# Fitting a helical minibinder to a DUF1579 domain

The site on this DUF1579 domain-containing protein from Sphingomonas poses a problem of mixed chemistry. Its strands expose hydrophobic side chains among polar and charged ones, so a binder must cover the former without stripping the latter of water and leaving them unpaired. None of these binders has been made or assayed; structures and binding effects alike are predictions.

Target sequence: MNDAASDNLTGSWSGIFNYPDGSPSTAFDATLQDAGGIIVGETIEPGDDLPNVSTTFHAWLEGRHDGDNVHFVKCYDDASRADYTVAYSGSVKGDGTEIAGIWDIPGIWSGTFIMFRQVGHAASIESEIAETVR

Starting binder, 73 residues: MEKSAEELVREFIEEMKEKGLYSEIAEKQAYSTYDFLVERGLSPEKAARLAKEAFELSLSEEILQSFLRSRRR

Predicted structure:
């Protein structure tokens, strides 16, 4: 790898993670902040559909990337999942717009994940318009 | 005439299958990944590339976990 100018991963991401048993995949949204390769963030994904219970799960992400190699740990803030720490290991691709890799809950199971974002065009224009309106 | 990006994913999986590198789970994950990415607005070409990678990652993880289980026995 000869490109040490890794992309800044700050932004909003869309993602999917897949299960090793053929269960339906889970879509999620993530917001990342990347300060010099130190990553913090949060995710929102669909939760259980139970009467009188939230249908979304929120989680915190913490990790880093070194060049194209990315590692996160994810911890849910819902009590029903508070005991799970999910380890993500992946690679940045698509000039910083894609991440693909493996999620792992040690001693339990593992699967694959893909994340992507749209960067650098419509969002820039919208940001300038919003600033002007203020 | 021109192959769709989704057809290219299928051809890739068939090529891998001919090499003995296949599982139904990996194939399902590749298609689920492709469909999700296109639905969320990624170009079909990028979605196909990532779907192929999802297939490879899934298969590699499946093989590794099978190997580790056999050693624990």
């Amino acid at each position: 790898m000869n490109d040490a100018a890794s992309d800044n991963l700050t932004g909003s991401w869309s993602g999917i993670f897949n299960y090793p048993d053929g269960s339906p995949s889970t879509a999620f949204d993530a917001t990342l902040q990347d300060a010099g390769g130190i990553i913090v963030g949060e995710t929102i994904e669909p939760g259980d559909d139970l009467p009188n219970v939230s249908t979304t799960f929120h989680a915190w992400l913490e990790g880093r990337h070194d060049g194209d190699n990315v590692h996160f740990v994810k911890c849910y803030d819902d009590a029903s999942r508070a005991d799970y720490t999910v380890a993500y290991s992946g690679s940045v691709k698509g000039d910083g717009t894609e991440i693909a890799g493996i999620w792992d809950i040690p001693g339990i199971w593992s699967g694959t994940f893909i994340m992507f974002r749209q960067v650098g065009h419509a969002a820039s224009i919208e940001s300038e318009i919003a600033e002007t309106v203020r | 005439m021109e192959k769709s990006a989704e057809e290219l994913v299928r051809e890739f999986i068939e090529e891998m299958k001919e090499k003995g590198l296949y599982s139904e789970i990996a194939e399902k994950q590749a298609y689920s990944t492709y469909d999700f990415l296109v639905e969320r607005g990624l170009s079909p070409e990028k979605a196909a590339r990532l779907a192929k990678e999802a297939f490879e990652l899934s298969l590699s993880e499946e093989i590794l976990q099978s190997f580790l289980r056999s050693r624990r026995r």

The binder lays its second and third helices across the strands. Helix 2 faces the target's Ile16, Asn18 and Phe116, while helix 3 faces Glu98, Ile102 and Ile114. Each design is built from, and compared with, the best so far, called the template. Replaced residues always belong to the binder, and their contact partners to the target.

## 1. Positions 50 and 53

With isoleucine in place of Leu50 and aspartate in place of Glu53, computed binding goes down sharply. Ile50 keeps leucine's partners, Glu98 and Ile114. The shorter Asp53 loses the salt bridge to Lys93 and sits near Glu98, plausibly trading attraction for repulsion.

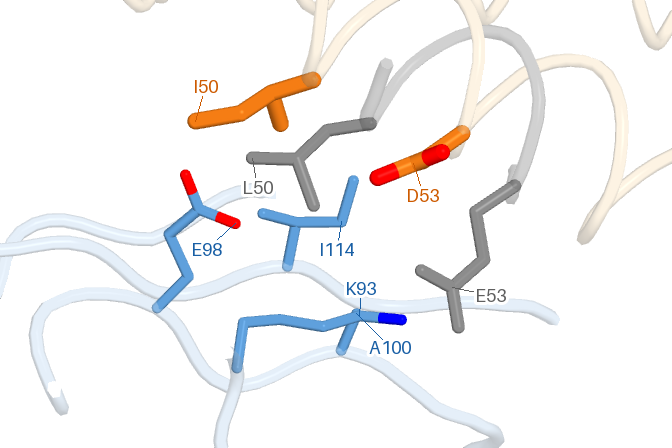
Ile50 and Asp53 near target Lys93, Glu98 and Ile114, with old side chains gray, new ones orange and target residues blue. Here and below, any dashes link polar atoms that lie close in one sampled model; the discussion ignores those that don't recur across predictions.

## 2. Positions 36 and 61

Leucine in place of Phe36 and histidine in place of Glu61 send computed binding up. On helix 2, Leu36 keeps Ile16 and Ala27, gains Ser25 and lets go of Ser14, Gly15 and Phe116. On helix 3, His61 preserves the hydrogen bond to Ser110 and extends its contact to Thr112. Either could account for the gain, and both enter the template.

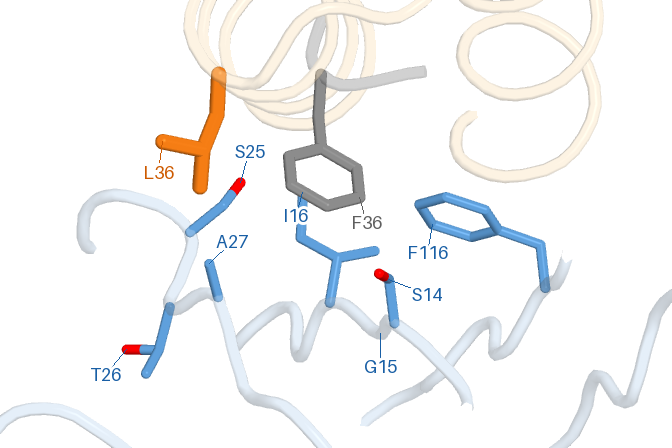
Leucine in place of Phe36, with target Ile16, Ser25, Ala27 and Phe116.

## 3. Positions 37, 53 and 54

This design has alanine in place of Leu37, arginine in place of Glu53 and methionine in place of Ala54, and computed binding goes up. Arg53 turns a like-charge encounter with Glu98 into a salt bridge and hydrogen-bonds to Ser91. Met54 settles against Asn18, Phe113 and Ile114, a surface alanine hardly reaches, while Ala37 gives up Ile16. All three are carried forward, their separate contributions unresolved.

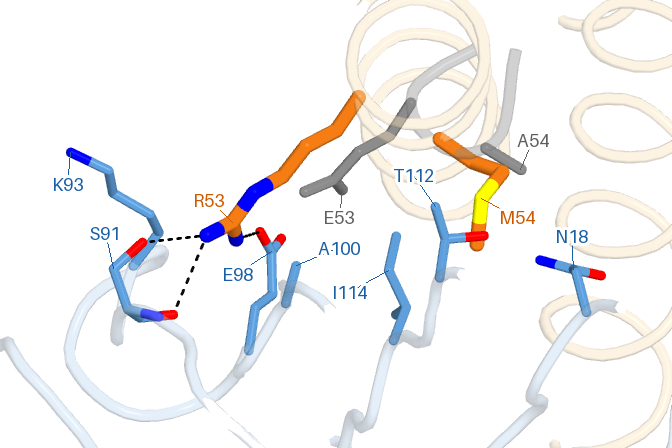
Arg53 and Met54 with target Asn18, Ser91, Glu98 and Ile114.

## 4. Positions 37 and 42

Given phenylalanine in place of Ala37 and tyrosine in place of Leu42, computed binding goes down. Both rings reach Ser14 as well as Phe116, but binder Leu36 loses Phe116 and binder Arg40 no longer rests against Ser14. The added bulk may displace well-seated neighbors.

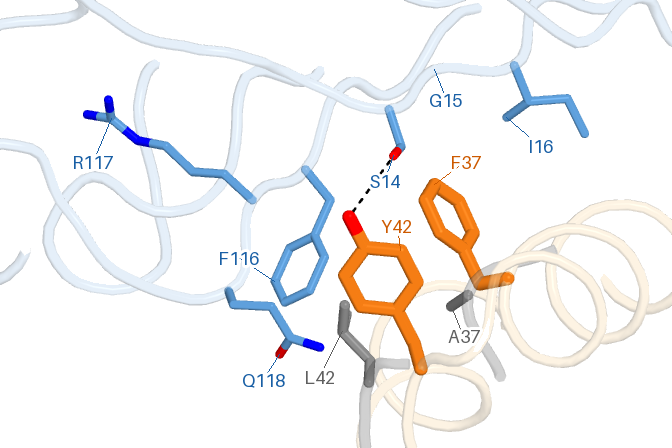
Phe37 and Tyr42 with target Ser14, Phe116 and Gln118.

## 5. Positions 36, 50 and 61

Methionine in place of Leu36, phenylalanine in place of Leu50 and valine in place of His61 bring computed binding far down. Val61 retains only Ile102 and has no side-chain group to hydrogen-bond with Ser110. Met36 exchanges Phe116 for Ser25, and Phe50 keeps the same partners. The losses at 61 are suggestive, though not isolated.

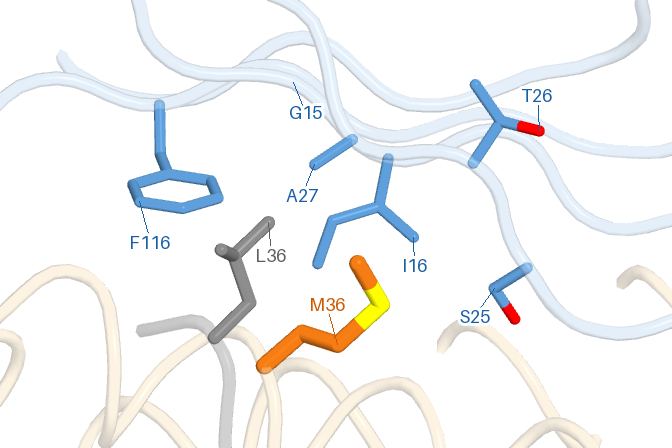
Methionine in place of Leu36, with target Ile16, Ser25, Ala27 and Phe116.

## 6. Positions 49 and 54

With phenylalanine in place of both Arg49 and Met54, computed binding goes down. Phe54 adds Ile16 and Thr112 to methionine's contacts, but Phe49 forfeits the salt bridge to Glu98, and binder Leu36 and Ala37 come off Phe116. The wider aromatic contact apparently does not repay these losses.

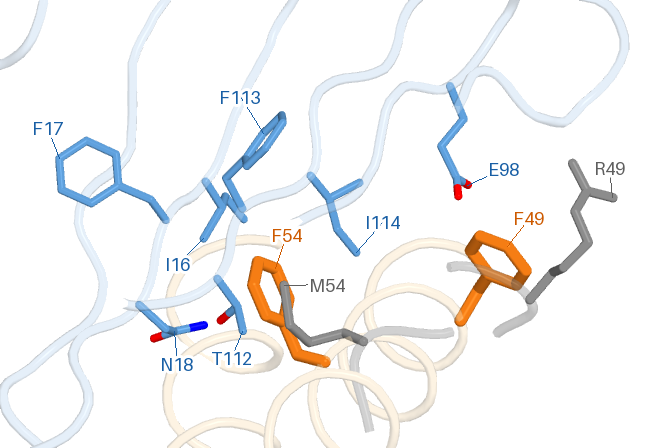
Phe49 and Phe54 with target Ile16, Glu98, Thr112 and Ile114.

## 7. Positions 25 and 58

Valine in place of Ile25, paired with glutamate in place of Ser58, takes computed binding down. Val25 still meets Gly22, and Glu58 forms a hydrogen bond to Thr112, which serine only grazes. The contacts do not explain the decline.

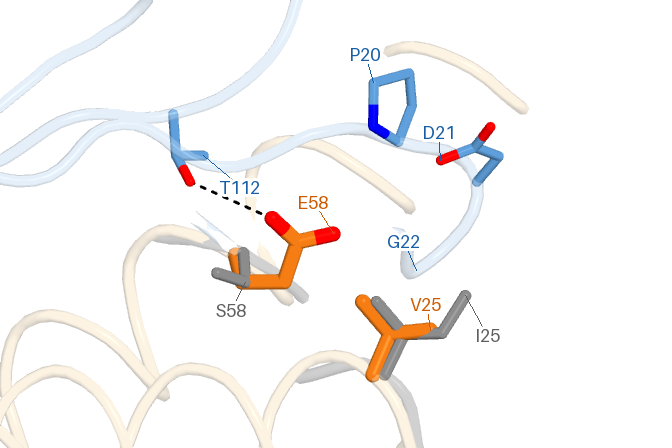
Val25 and Glu58 with target Gly22 and Thr112.

## 8. Positions 40 and 54

Here tyrosine stands in place of Arg40 and glutamate in place of Met54; computed binding goes down. Tyr40 hydrogen-bonds to the target backbone at Gly15 and Phe28 but cannot reproduce the salt bridge to Asp29. Glu54 bonds to Asn18 and Thr112 while abandoning Phe113 and Ile114. The new hydrogen bonds seem a poor exchange for charge pairing and nonpolar cover.

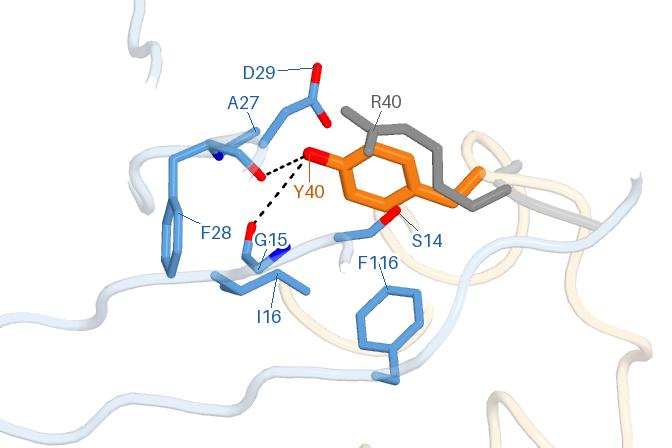
Tyrosine in place of Arg40, with target Gly15, Phe28 and Asp29.

## 9. Positions 53 and 61

Glutamate in place of both Arg53 and His61 leaves computed binding about level. Each restores a starting residue. Glu53 lies near Glu98 again but recovers its salt bridge to Lys93, and Glu61 maintains the hydrogen bond to Ser110. With both an acid and a base nearby, position 53 may accept either charge. The template is unchanged.

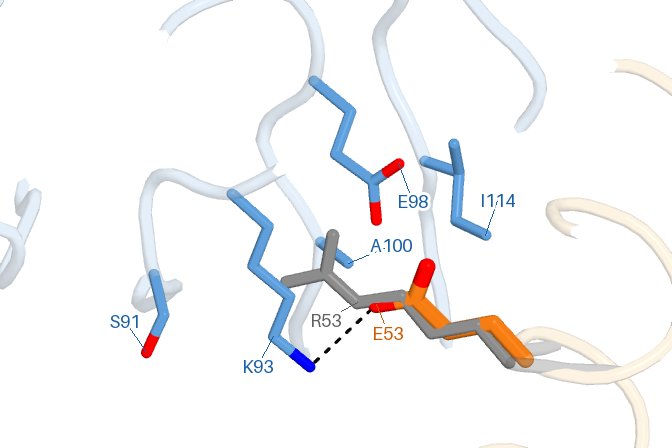
Glutamate in place of Arg53, with target Ser91, Lys93 and Glu98.

## 10. Positions 32 and 42

With glycine in place of Ser32 and serine in place of Leu42, computed binding holds roughly steady. Position 32 makes little contact either way. In the loop, Ser42 trades Phe116 for a hydrogen bond to Gln118, and binder Lys46 picks up Thr97 and the Arg117 backbone, perhaps compensating. Neither replacement is kept.

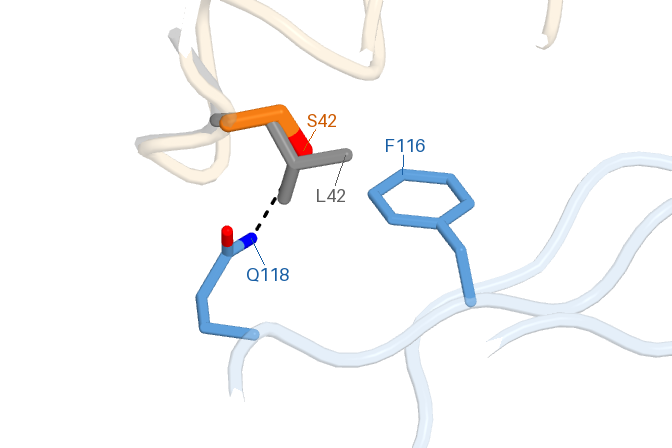
Serine in place of Leu42, with target Phe116 and Gln118.

## 11. Positions 53 and 58

Tyrosine in place of Arg53 and asparagine in place of Ser58 move computed binding down. Tyr53 still lies against Lys93 and Ala100, but the links to Ser91 and Glu98 disappear, and binder Leu57 loses Ala100. A new hydrogen bond from Asn58 to Thr112 appears insufficient to offset this.

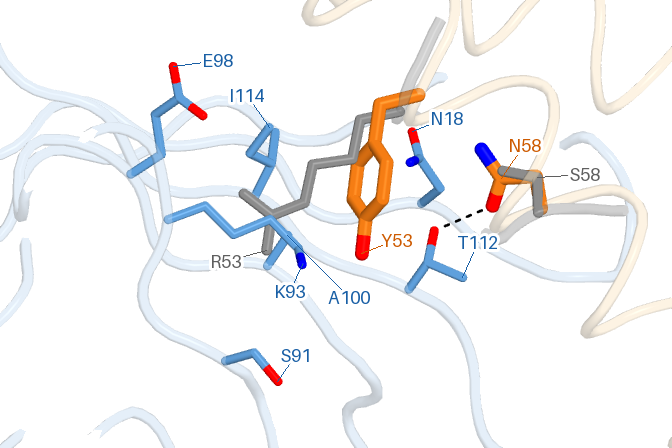
Tyr53 and Asn58 with target Lys93, Glu98, Ala100 and Thr112.

## 12. Positions 40 and 53

When tyrosine in place of Arg40 is combined with alanine in place of Arg53, computed binding goes down. Tyr40 stays against Ser14 and Phe116 without arginine's polar bonds, and Ala53 finds no lasting partner. Losing the salt bridges to Asp29 and Glu98 is a likely cost.

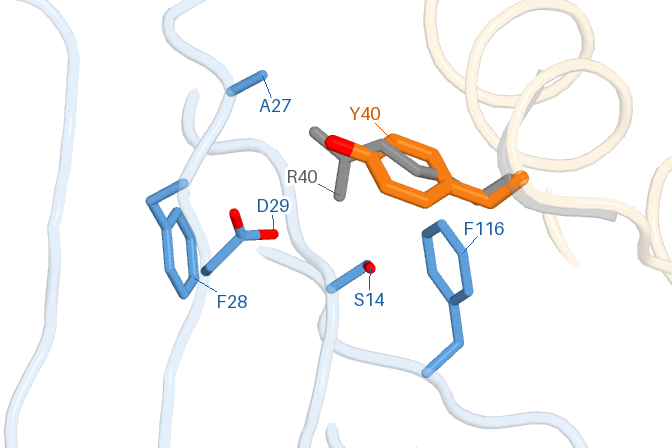
Tyrosine in place of Arg40, with target Ser14, Asp29 and Phe116.

## 13. Positions 25, 37 and 50

This design carries valine in place of Ile25, glycine in place of Ala37 and asparagine in place of Leu50. Computed binding goes down. Val25 keeps Gly22, but Gly37 scarcely reaches Phe116 and Asn50 loses it. That probably leaves the ring less covered, and glycine may also loosen helix 2.

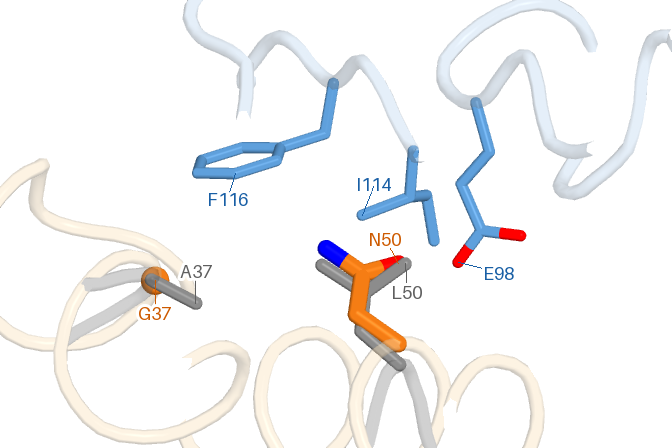
Gly37 and Asn50 with target Glu98, Ile114 and Phe116.

## 14. Positions 41 and 46

With histidine in place of Gly41 and arginine in place of Lys46, computed binding goes up. Where lysine only brushes Gln118, Arg46 forms a salt bridge with Glu98 and hydrogen-bonds to Thr97 and the Arg117 backbone, as its broad guanidinium group allows. His41 loses glycine's backbone bond to Gln118, so arginine looks the likelier contributor, though it is never tried alone. Both join the template.

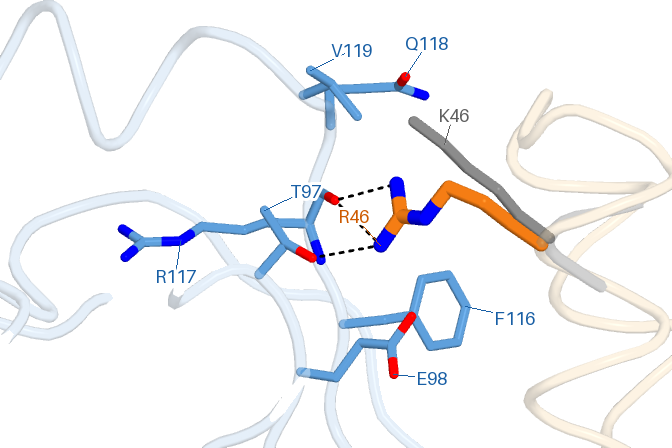
Arginine in place of Lys46, with target Thr97, Glu98 and Arg117.

## 15. Positions 29, 42 and 50

Serine in place of Gln29, tryptophan in place of Leu42 and tyrosine in place of Leu50 drive computed binding steeply down. Ser29 bonds to Asn18 but loses the Tyr19 backbone, and Tyr50 loses Ile114. Trp42 spreads onto Arg117 and Gln118, while binder Leu36 leaves Ala27. The large rings may disturb how the helices sit.

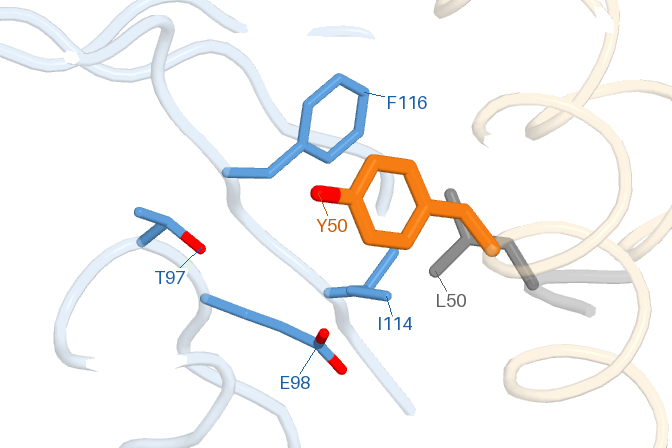
Tyrosine in place of Leu50, with target Glu98, Ile114 and Phe116.

## 16. Positions 25 and 28

Given histidine in place of Ile25 and asparagine in place of Lys28, computed binding goes down. His25 shifts from Gly22 to Pro20 and the Tyr19 backbone, and the shorter Asn28 loses lysine's hydrogen bond to the Gly22 backbone. Releasing that part of the target loop may be the cost.

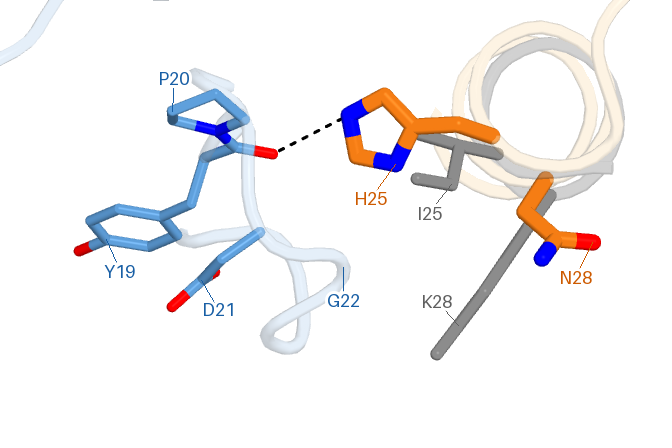
His25 and Asn28 with target Tyr19, Pro20 and Gly22.

## 17. Positions 36, 46 and 53

With isoleucine in place of Leu36, serine in place of Arg46 and lysine in place of Arg53, computed binding goes down a long way. Ile36 loses Phe116, Ser46 makes none of arginine's polar bonds, and Lys53 only skims the surface where arginine lies against Ala100 and Ile114. All three may share in the drop.

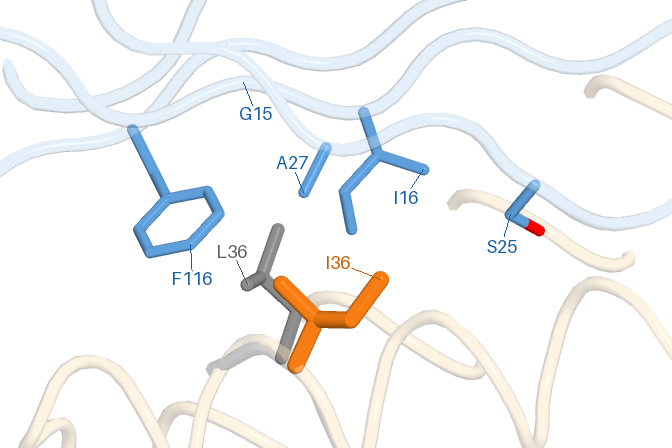
Isoleucine in place of Leu36, with target Ile16, Ala27 and Phe116.

## What this target wants

Design 14 is the best overall, with computed binding far above the start and a confidently predicted interface.

Final sequence: MEKSAEELVREFIEEMKEKGLYSEIAEKQAYSTYDLAVERHLSPERAARLAKRMFELSLSHEILQSFLRSRRR

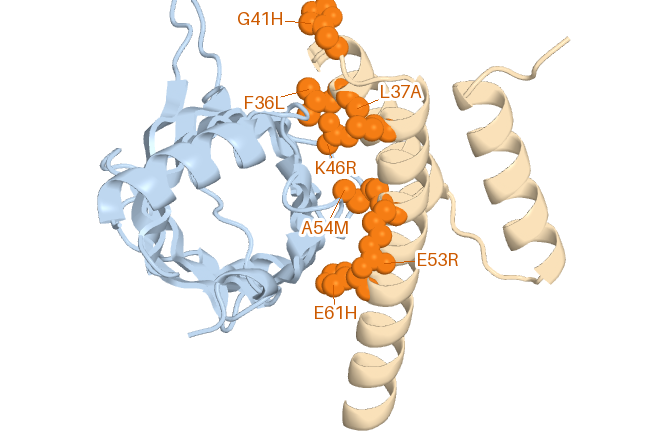
The final complex, with the target pale blue, the binder pale orange and side chains that differ from the start as orange spheres.

Because replacements always come in groups, preferences at single positions are inferences. In the center, the predictions favor medium-sized nonpolar side chains: binder Leu36, Leu50 and Met54 over the target's Ile16, Ile114 and Phe116, with Leu57 alongside and a small alanine at 37.

Around that center, they favor long polar side chains. Binder Arg40 pairs with target Asp29, binder Arg46 and Arg49 pair with target Glu98, and binder Lys28 and Gln29 hold the backbone of the target loop. Histidine or glutamate at 61 supplies a hydrogen bond to Ser110. Arginine or glutamate serves at 53, although in the final model Arg53 lacks its Glu98 bridge and lies near the like-charged Lys93, so its value may rest partly on packing.

The predictions disfavor designs that crowd the center with aromatic rings, make positions 50 or 54 polar, or remove salt bridges at the rim. Extra contacts alone are a poor guide, since several designs gain them while computed binding goes down.